A small binder has to grip a patch where charged, polar and oily groups lie side by side, and repay the cost of stripping water from each. Here the target is the small subunit of nitrite reductase (NADH) from Mycobacteriaceae, and the binder is a nanobody. All structures and binding effects below come from computation, not experiment.

Target: MTLLNDVKTWTTACRYDFLIPNRGVGVLLPDGAQAALFRLDDGTVHAVGNIDPFSGAAVMSRGIVGDRGGRATVQSPIKKQAFALDDGTCLDDPDHSLPVYETRITPDGEVQLAS

Starting nanobody: QVQLVESGGGLVQAGGSLRLSCAASGFLDNVIAMAWYRQAPGKEREWVAAITLLDGAIRYADSVKGRFTISRDNAKNTVYLQMNSLKPEDTAVYYCNVLKTDPDGFQPQYWGQGTQVTVSA

Predicted complex (target, then binder):
């Protein structure tokens, strides 16, 4: 594997075992952006923007996790649109998306987001 | 760099049982979770069960709760899926999955080739 030379800022959000599967948490990043962080039943973690683009409210961390067509999704608790957690695409309206934040789990069990 | 080999599939009558095994080899440091998925003909792959190694959590898809049990043997790097009370709707190729952590922000997943389970009515 070739190492990437890009510099990323990693922010520790929480311990991995703090996350309840399918329940999101909000994460404030150093640049002021607000992310919604999810742990899924399969153990993966995903982070997307917390602002629902249809309502303007910072609510995606309270969204309902689901599955559509084999892709994990989060559905806005207010407007019901579903967004794919892998790329942020709104599956109900392709003109909208959430930003996606890279995530990692350190060997000692921290969940971190890149910005 | 991780190899996964599933076994234990076959043809079974409804109400029967099968036990799937997945032997993992290669670089197995920093494993986060081991899981089973399945894919029926004409359908998307769906998650079935997982063991998360960091905290020991065990999770099941609703469609299999109470019928399937996931377990593992740390000494042999093997995960099992005990499937009881099988139904025709459980017919699928079953895949083993290993999730690792990656310092560059990727969560690489490794897949086996799958083992066919066929449940006759």
């Amino acid at each position: 594997m070739t190492l990437l030379n890009d510099v990323k800022t990693w922010t520790t959000a929480c311990r991995y075992d703090f996350l309840i599967p399918n329940r999101g948490v909000g994460v404030l990043l150093p640049d002021g952006a607000q992310a919604a962080l999810f742990r899924l039943d399969d153990g993966t973690v995903h982070a997307v923007g917390n602002i629902d683009p249809f309502s303007g409210a910072a609510v995606m961390s309270r969204g309902i996790v689901g599955d559509r067509g084999g892709r994990a999704t989060v559905q806005s608790p207010i407007k019901k649109q579903a967004f794919a957690l892998d790329d942020g695409t709104c599956l109900d309206d392709p003109d909208h998306s959430l930003p996606v934040y890279e995530t990692r789990i350190t060997p000692d069990g921290e969940v971190q987001l890149a910005s | 760099q991780v190899q996964l080999v599933e076994s234990g599939g076959g043809l079974v009558q409804a109400g029967g049982s099968l036990r799937l095994s997945c032997a993992a080899s290669g670089f197995l440091d920093n494993v986060i979770a081991m899981a089973w998925y399945r894919q029926a003909p004409g359908k998307e792959r769906e998650w079935v069960a997982a063991i998360t190694l960091l905290d020991g959590a065990i999770r099941y898809a609703d469609s299999v709760k109470g019928r399937f049990t996931i377990s593992r043997d740390n000494a042999k790097n093997t995960v099992y899926l005990q499937m009881n009370s099988l139904k025709p709707e459980d017919t699928a190729v079953y895949y083993c999955n290993v999730l690792k952590t990656d310092p560059d922000g990727f969560q690489p997943q490794y897949w086996g080739q799958g083992t066919q389970v066929t449940v006759s009515a």

Numbering is sequential along each chain, without an antibody scheme. Every change is in the binder, and each variant is compared with its parent, the best design up to that point.

Problem. What happens when A33D in CDR1 joins R59Y in CDR2?

Solution. Predicted affinity falls sharply, and no reliable pose emerges. The binder's Arg59 lies against target Pro21 and forms a salt bridge with Asp41, which tyrosine cannot do. Binder Ala33 grazes target Asp42, so aspartate there could add repulsion. Either change may be responsible.

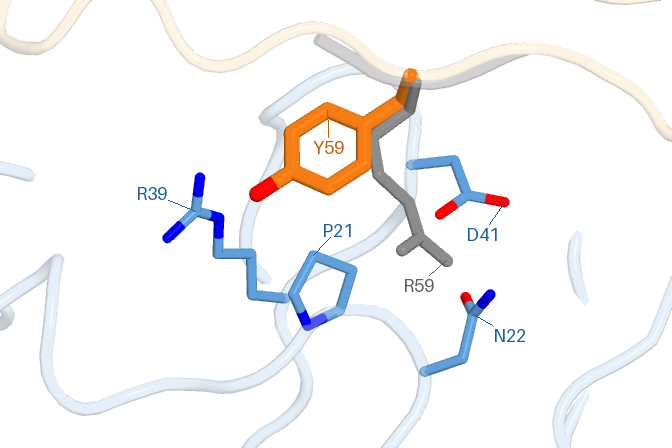
R59Y, overlaid on the parent's pose near Pro21, Arg39 and Asp41, with the old side chain gray, the new one orange and target residues blue. Each close-up shows one of several predicted models, with close polar atoms joined by dashes; the text counts only contacts that most of the models share.

Problem. How does I32E in CDR1 fare?

Solution. It ranks far worse, with no dependable pose. The binder's Ile32 rests against target Tyr16 and Ile105, and a carboxylate is probably costly to bury among these largely nonpolar neighbors.

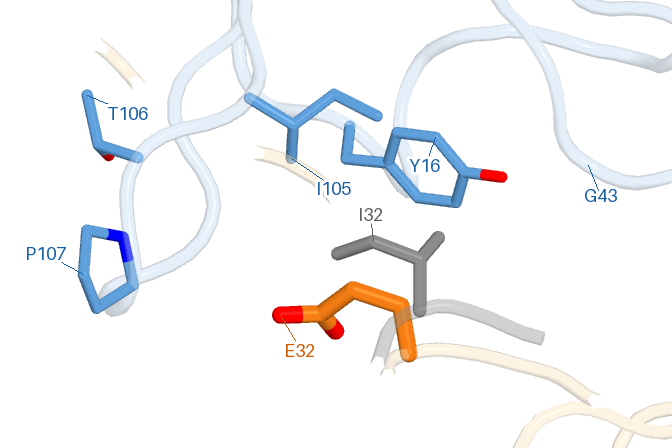
I32E, overlaid on the parent's pose near target Tyr16 and Ile105.

Problem. What follows from D55Q in CDR2 with D104S in CDR3?

Solution. The result is a large predicted loss and an uncertain pose. Binder Asp55 contacts target Asp17 and forms a salt bridge with Arg39, whereas binder Asp104 only brushes target Lys8 and Trp10. Losing the bridge is a plausible cause, though the changes are not separated.

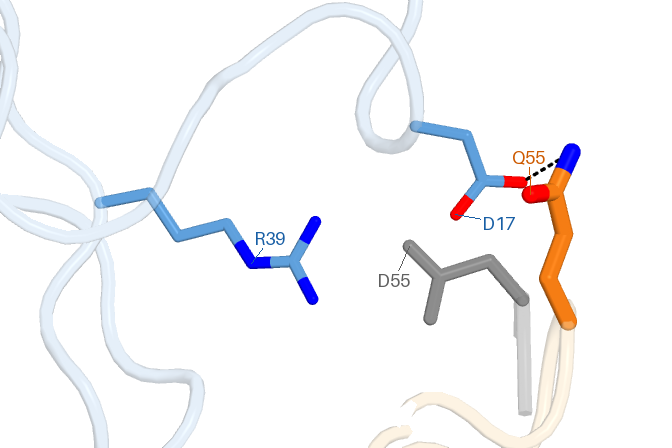
D55Q beside target Asp17 and Arg39.

Problem. Consider I32V in CDR1 with F106Y in CDR3. Which way does the prediction move?

Solution. Predicted affinity rises, and this variant becomes the parent. The smaller valine keeps the nonpolar contacts with target Tyr16 and Ile105, while the new tyrosine, like phenylalanine, scarcely reaches the target. Binder Thr52 gains a hydrogen bond to target Arg39, and binder Thr101 trades its bond to the target's Ile105 backbone for packing against Thr106 and Pro107. Neither change can claim the credit alone.

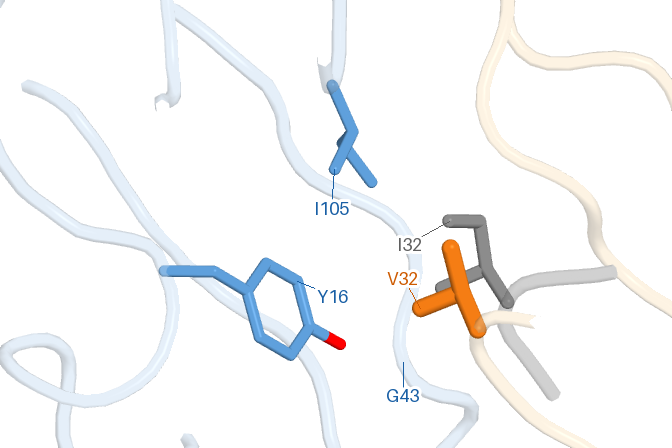
I32V beside target Tyr16 and Ile105.

Problem. What does T52I in CDR2 do?

Solution. It brings a predicted gain and is carried forward. Both residues lean on target Tyr16, but isoleucine gives up threonine's hydrogen bond to target Arg39. More hydrocarbon against the aromatic ring apparently outweighs that bond.

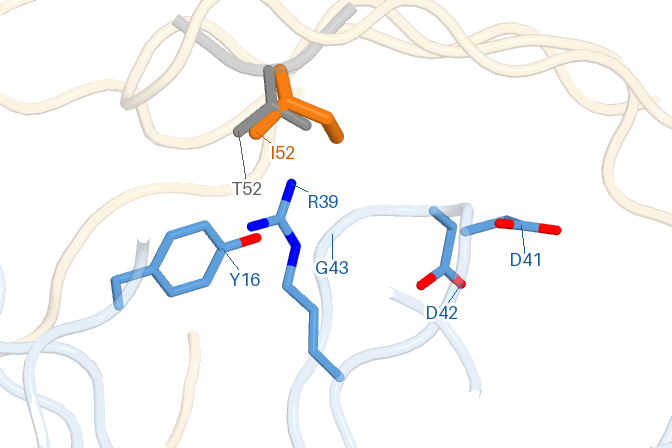
T52I near target Tyr16 and Arg39.

Problem. How does Q109H in CDR3 compare with the parent?

Solution. It ranks worse. Glutamine and histidine both just skim target Thr44, so local contacts explain little. Binder Pro103 loses its contact with target Pro107, perhaps through a shift in the loop.

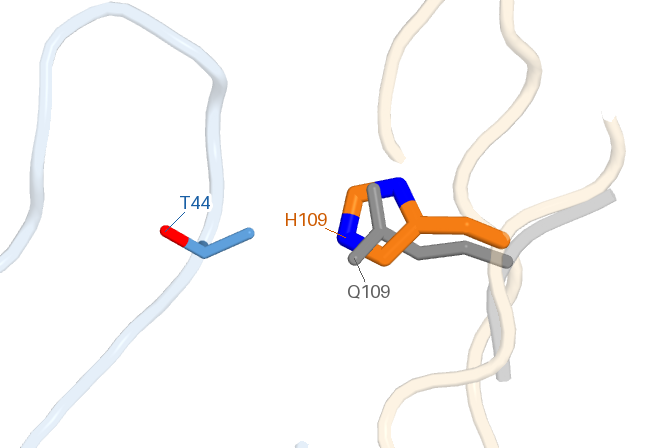
Q109H beside target Thr44.

Problem. What is the effect of T101L in CDR3?

Solution. Predicted affinity decreases steeply. Threonine contacts target Ile105, Thr106 and Pro107, while leucine retains only Ile105. Binder Val32 loses its contact with that isoleucine, and the backbones of binder Asp102 and Pro103 lose hydrogen bonds to target Ile105 and Arg104, respectively. The larger side chain seems to displace the loop.

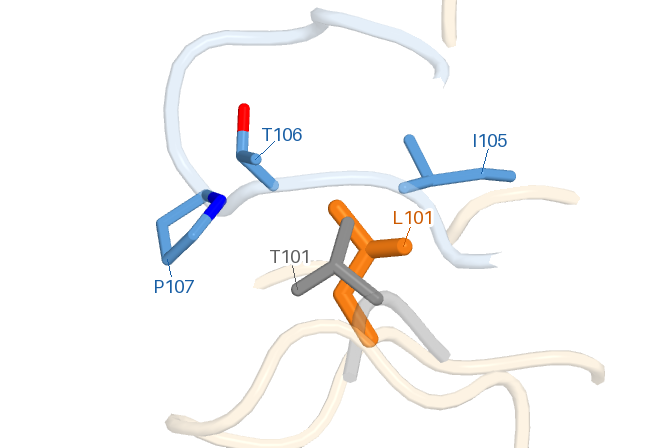
T101L beside target Ile105, Thr106 and Pro107.

Problem. How do D55Y and R59I, both in CDR2, fare together?

Solution. They are expected to reduce affinity greatly, and no trustworthy pose is found. These neutral side chains cannot form the salt bridges to target Arg39 and Asp41. That again suggests the charge pairs matter, without showing how much each contributes.

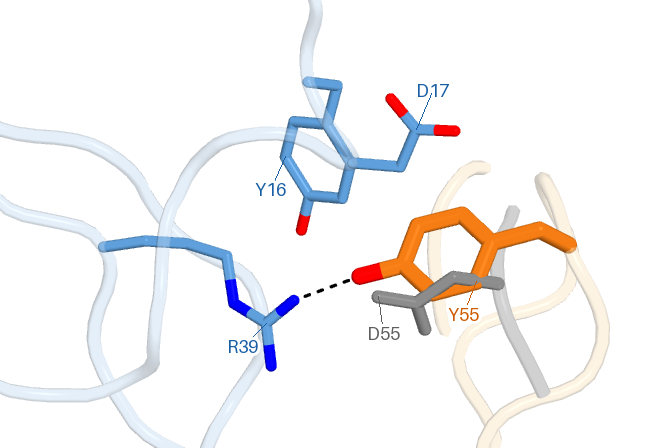
D55Y near target Tyr16, Asp17 and Arg39.

Problem. What about D104W with Q109L, both in CDR3?

Solution. This variant ranks far worse and has no credible pose. Binder Asp104 and Gln109 make only glancing contact with target Arg104 and Thr44, which does not explain the loss. Hydrophobic groups may be poorly suited to these peripheral positions.

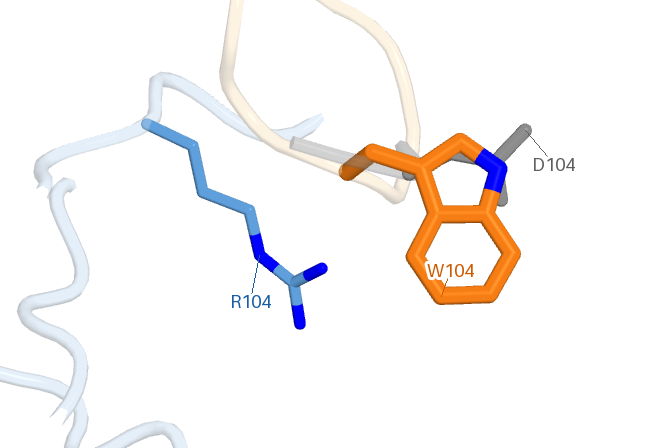
D104W, overlaid on the parent's pose near target Arg104.

Problem. Take A57Y in CDR2 with D102Q in CDR3. What is expected?

Solution. Predicted affinity falls a long way. Binder Ala57 is barely in reach of target Arg39, and tyrosine instead settles against target Pro21. Binder Gln102 keeps aspartate's backbone hydrogen bond to target Ile105. These contacts do not account for the loss, which could come from either change.

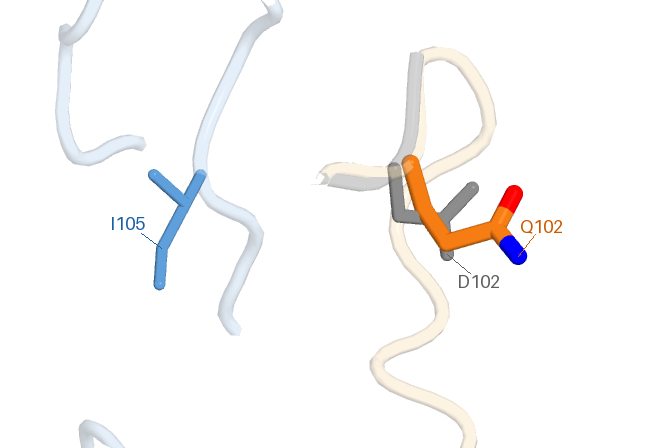
D102Q beside target Ile105.

Problem. What does Q107M in CDR3 do?

Solution. It gives a predicted loss. Glutamine's amide hydrogen-bonds to target Thr103 and the backbone of Val45. Methionine makes neither bond and lies against target Arg104 and Ile105. Binder Thr101 regains a bond to the target backbone, but binder Asp102 and Pro103 lose theirs. The amide probably helps anchor the loop.

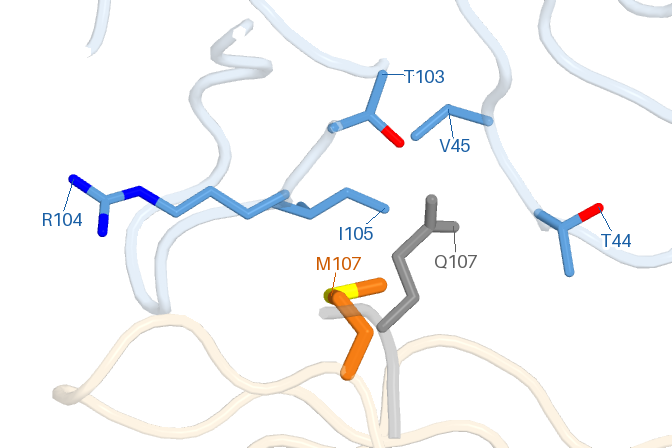
Q107M near target Val45, Thr103, Arg104 and Ile105.

Problem. How does V31I in CDR1 rank?

Solution. Predicted affinity is essentially unchanged, and the parent stays. Neither side chain makes lasting contact with the target, so the extra carbon presumably has nothing to engage.

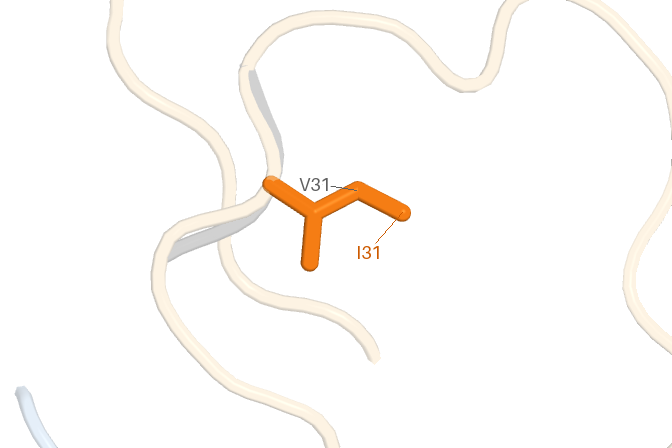
V31I, with no target residue close enough to draw.

Problem. What follows from D102G in CDR3?

Solution. A large predicted loss follows, with no well-defined pose. Binder Asp102 bonds to target Ile105 through its backbone, which glycine could also do. Glycine may loosen the loop, or aspartate itself may help shape it. The latter would also fit the earlier variant containing D102Q.

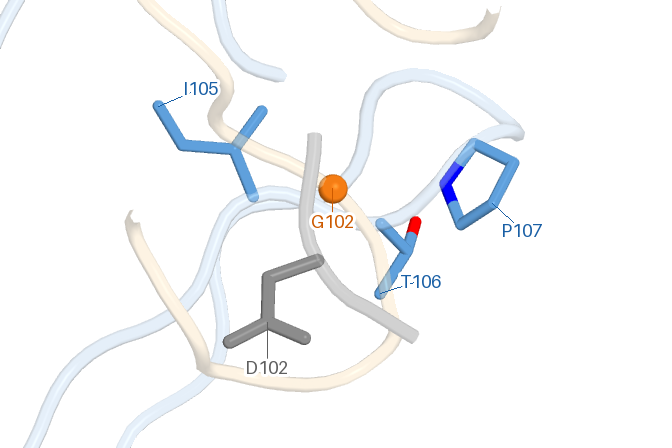
D102G, overlaid on the parent's pose near target Ile105, Thr106 and Pro107.

Problem. What is the effect of P108K in CDR3?

Solution. Predicted affinity increases greatly, making this the new parent. Neither proline nor lysine holds a contact with the target, but nearby residues rearrange. Binder Gly105 gains a backbone-to-backbone hydrogen bond with target Ile105, and binder Tyr106 now bonds to target Lys8 and rests on Trp10. Binder Val32 loses target Ile105, and binder Thr101 loses target Thr106 and Pro107. Removing proline's backbone constraint may let the loop settle more favorably.

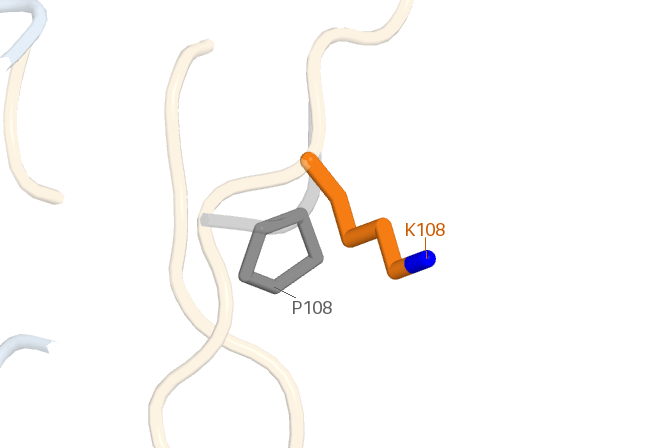
P108K, with no target residue near enough to draw.

Problem. How does T101F in CDR3 fare?

Solution. It ranks far worse. Phenylalanine keeps threonine's contact with target Ile105 and adds Pro107, so the contacts alone offer no explanation. Together with T101L, this suggests that the position needs threonine's compact shape, its hydroxyl, or both.

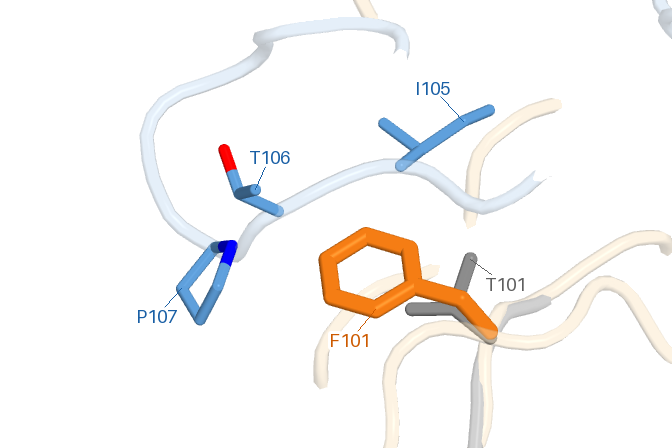
T101F beside target Ile105, Thr106 and Pro107.

Problem. What happens with I52L in CDR2 and L99G in CDR3?

Solution. The pair is expected to reduce affinity severely. Binder residue 52 leaves target Tyr16 for Gly43, and glycine loses the packing of binder Leu99 against target Gly43 and Thr44. Both losses could matter, and their shares are unknown.

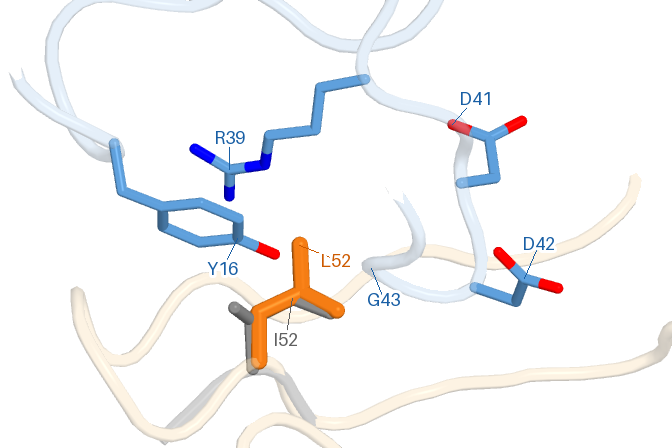
I52L near target Tyr16 and Gly43.

Problem. What do G105Q and Y106Q do together in CDR3?

Solution. Predicted affinity falls markedly. Binder Gln105 lacks glycine's backbone bond to target Ile105 and only grazes Arg104. Binder Gln106 touches target Glu102 but loses tyrosine's hydrogen bonds to Lys8 and Glu102 and its packing on Trp10. New contacts from binder Asn30, Val32 and Thr101 apparently cannot compensate. Glycine's backbone freedom, tyrosine's ring and hydroxyl, or both may be needed.

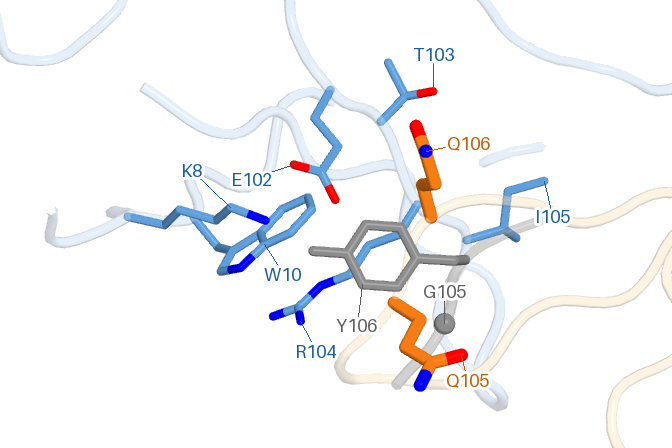
G105Q and Y106Q near target Lys8, Trp10, Glu102 and Ile105.

The best design carries I32V, T52I, F106Y and P108K. It ranks far better than the start and has a confidently predicted interface.

Final nanobody: QVQLVESGGGLVQAGGSLRLSCAASGFLDNVVAMAWYRQAPGKEREWVAAIILLDGAIRYADSVKGRFTISRDNAKNTVYLQMNSLKPEDTAVYYCNVLKTDPDGYQKQYWGQGTQVTVSA

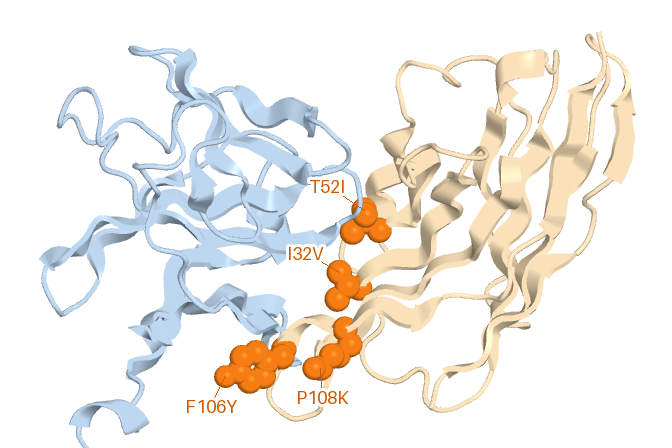
The final complex, with the target pale blue, the binder pale orange and side chains that differ from the start as orange spheres.

For this target, the predictions favor nonpolar binder residues around the target's helical Tyr16, supplied by Val32, Ile52 and Leu54. Beside them, binder Asp55 and Arg59 pair with target Arg39 and Asp41, although neither is changed in isolation. The binder's framework Tyr37 and Trp47 engage target Asp42, and its Leu99 covers target Gly43 and Thr44.

In the binder's CDR3, the predictions favor a compact threonine at 101, aspartate at 102 and lysine over proline at 108. Binder Gly105 bonds to the target's Ile105 backbone, Tyr106 reaches target Lys8, Trp10 and Glu102, and the Gln107 amide bonds to target Val45 and Thr103. The predictions argue against a negative charge at binder position 32, larger hydrophobic groups at 101, glycine at 102, replacing the amides at 107 and 109, and giving up the salt bridges.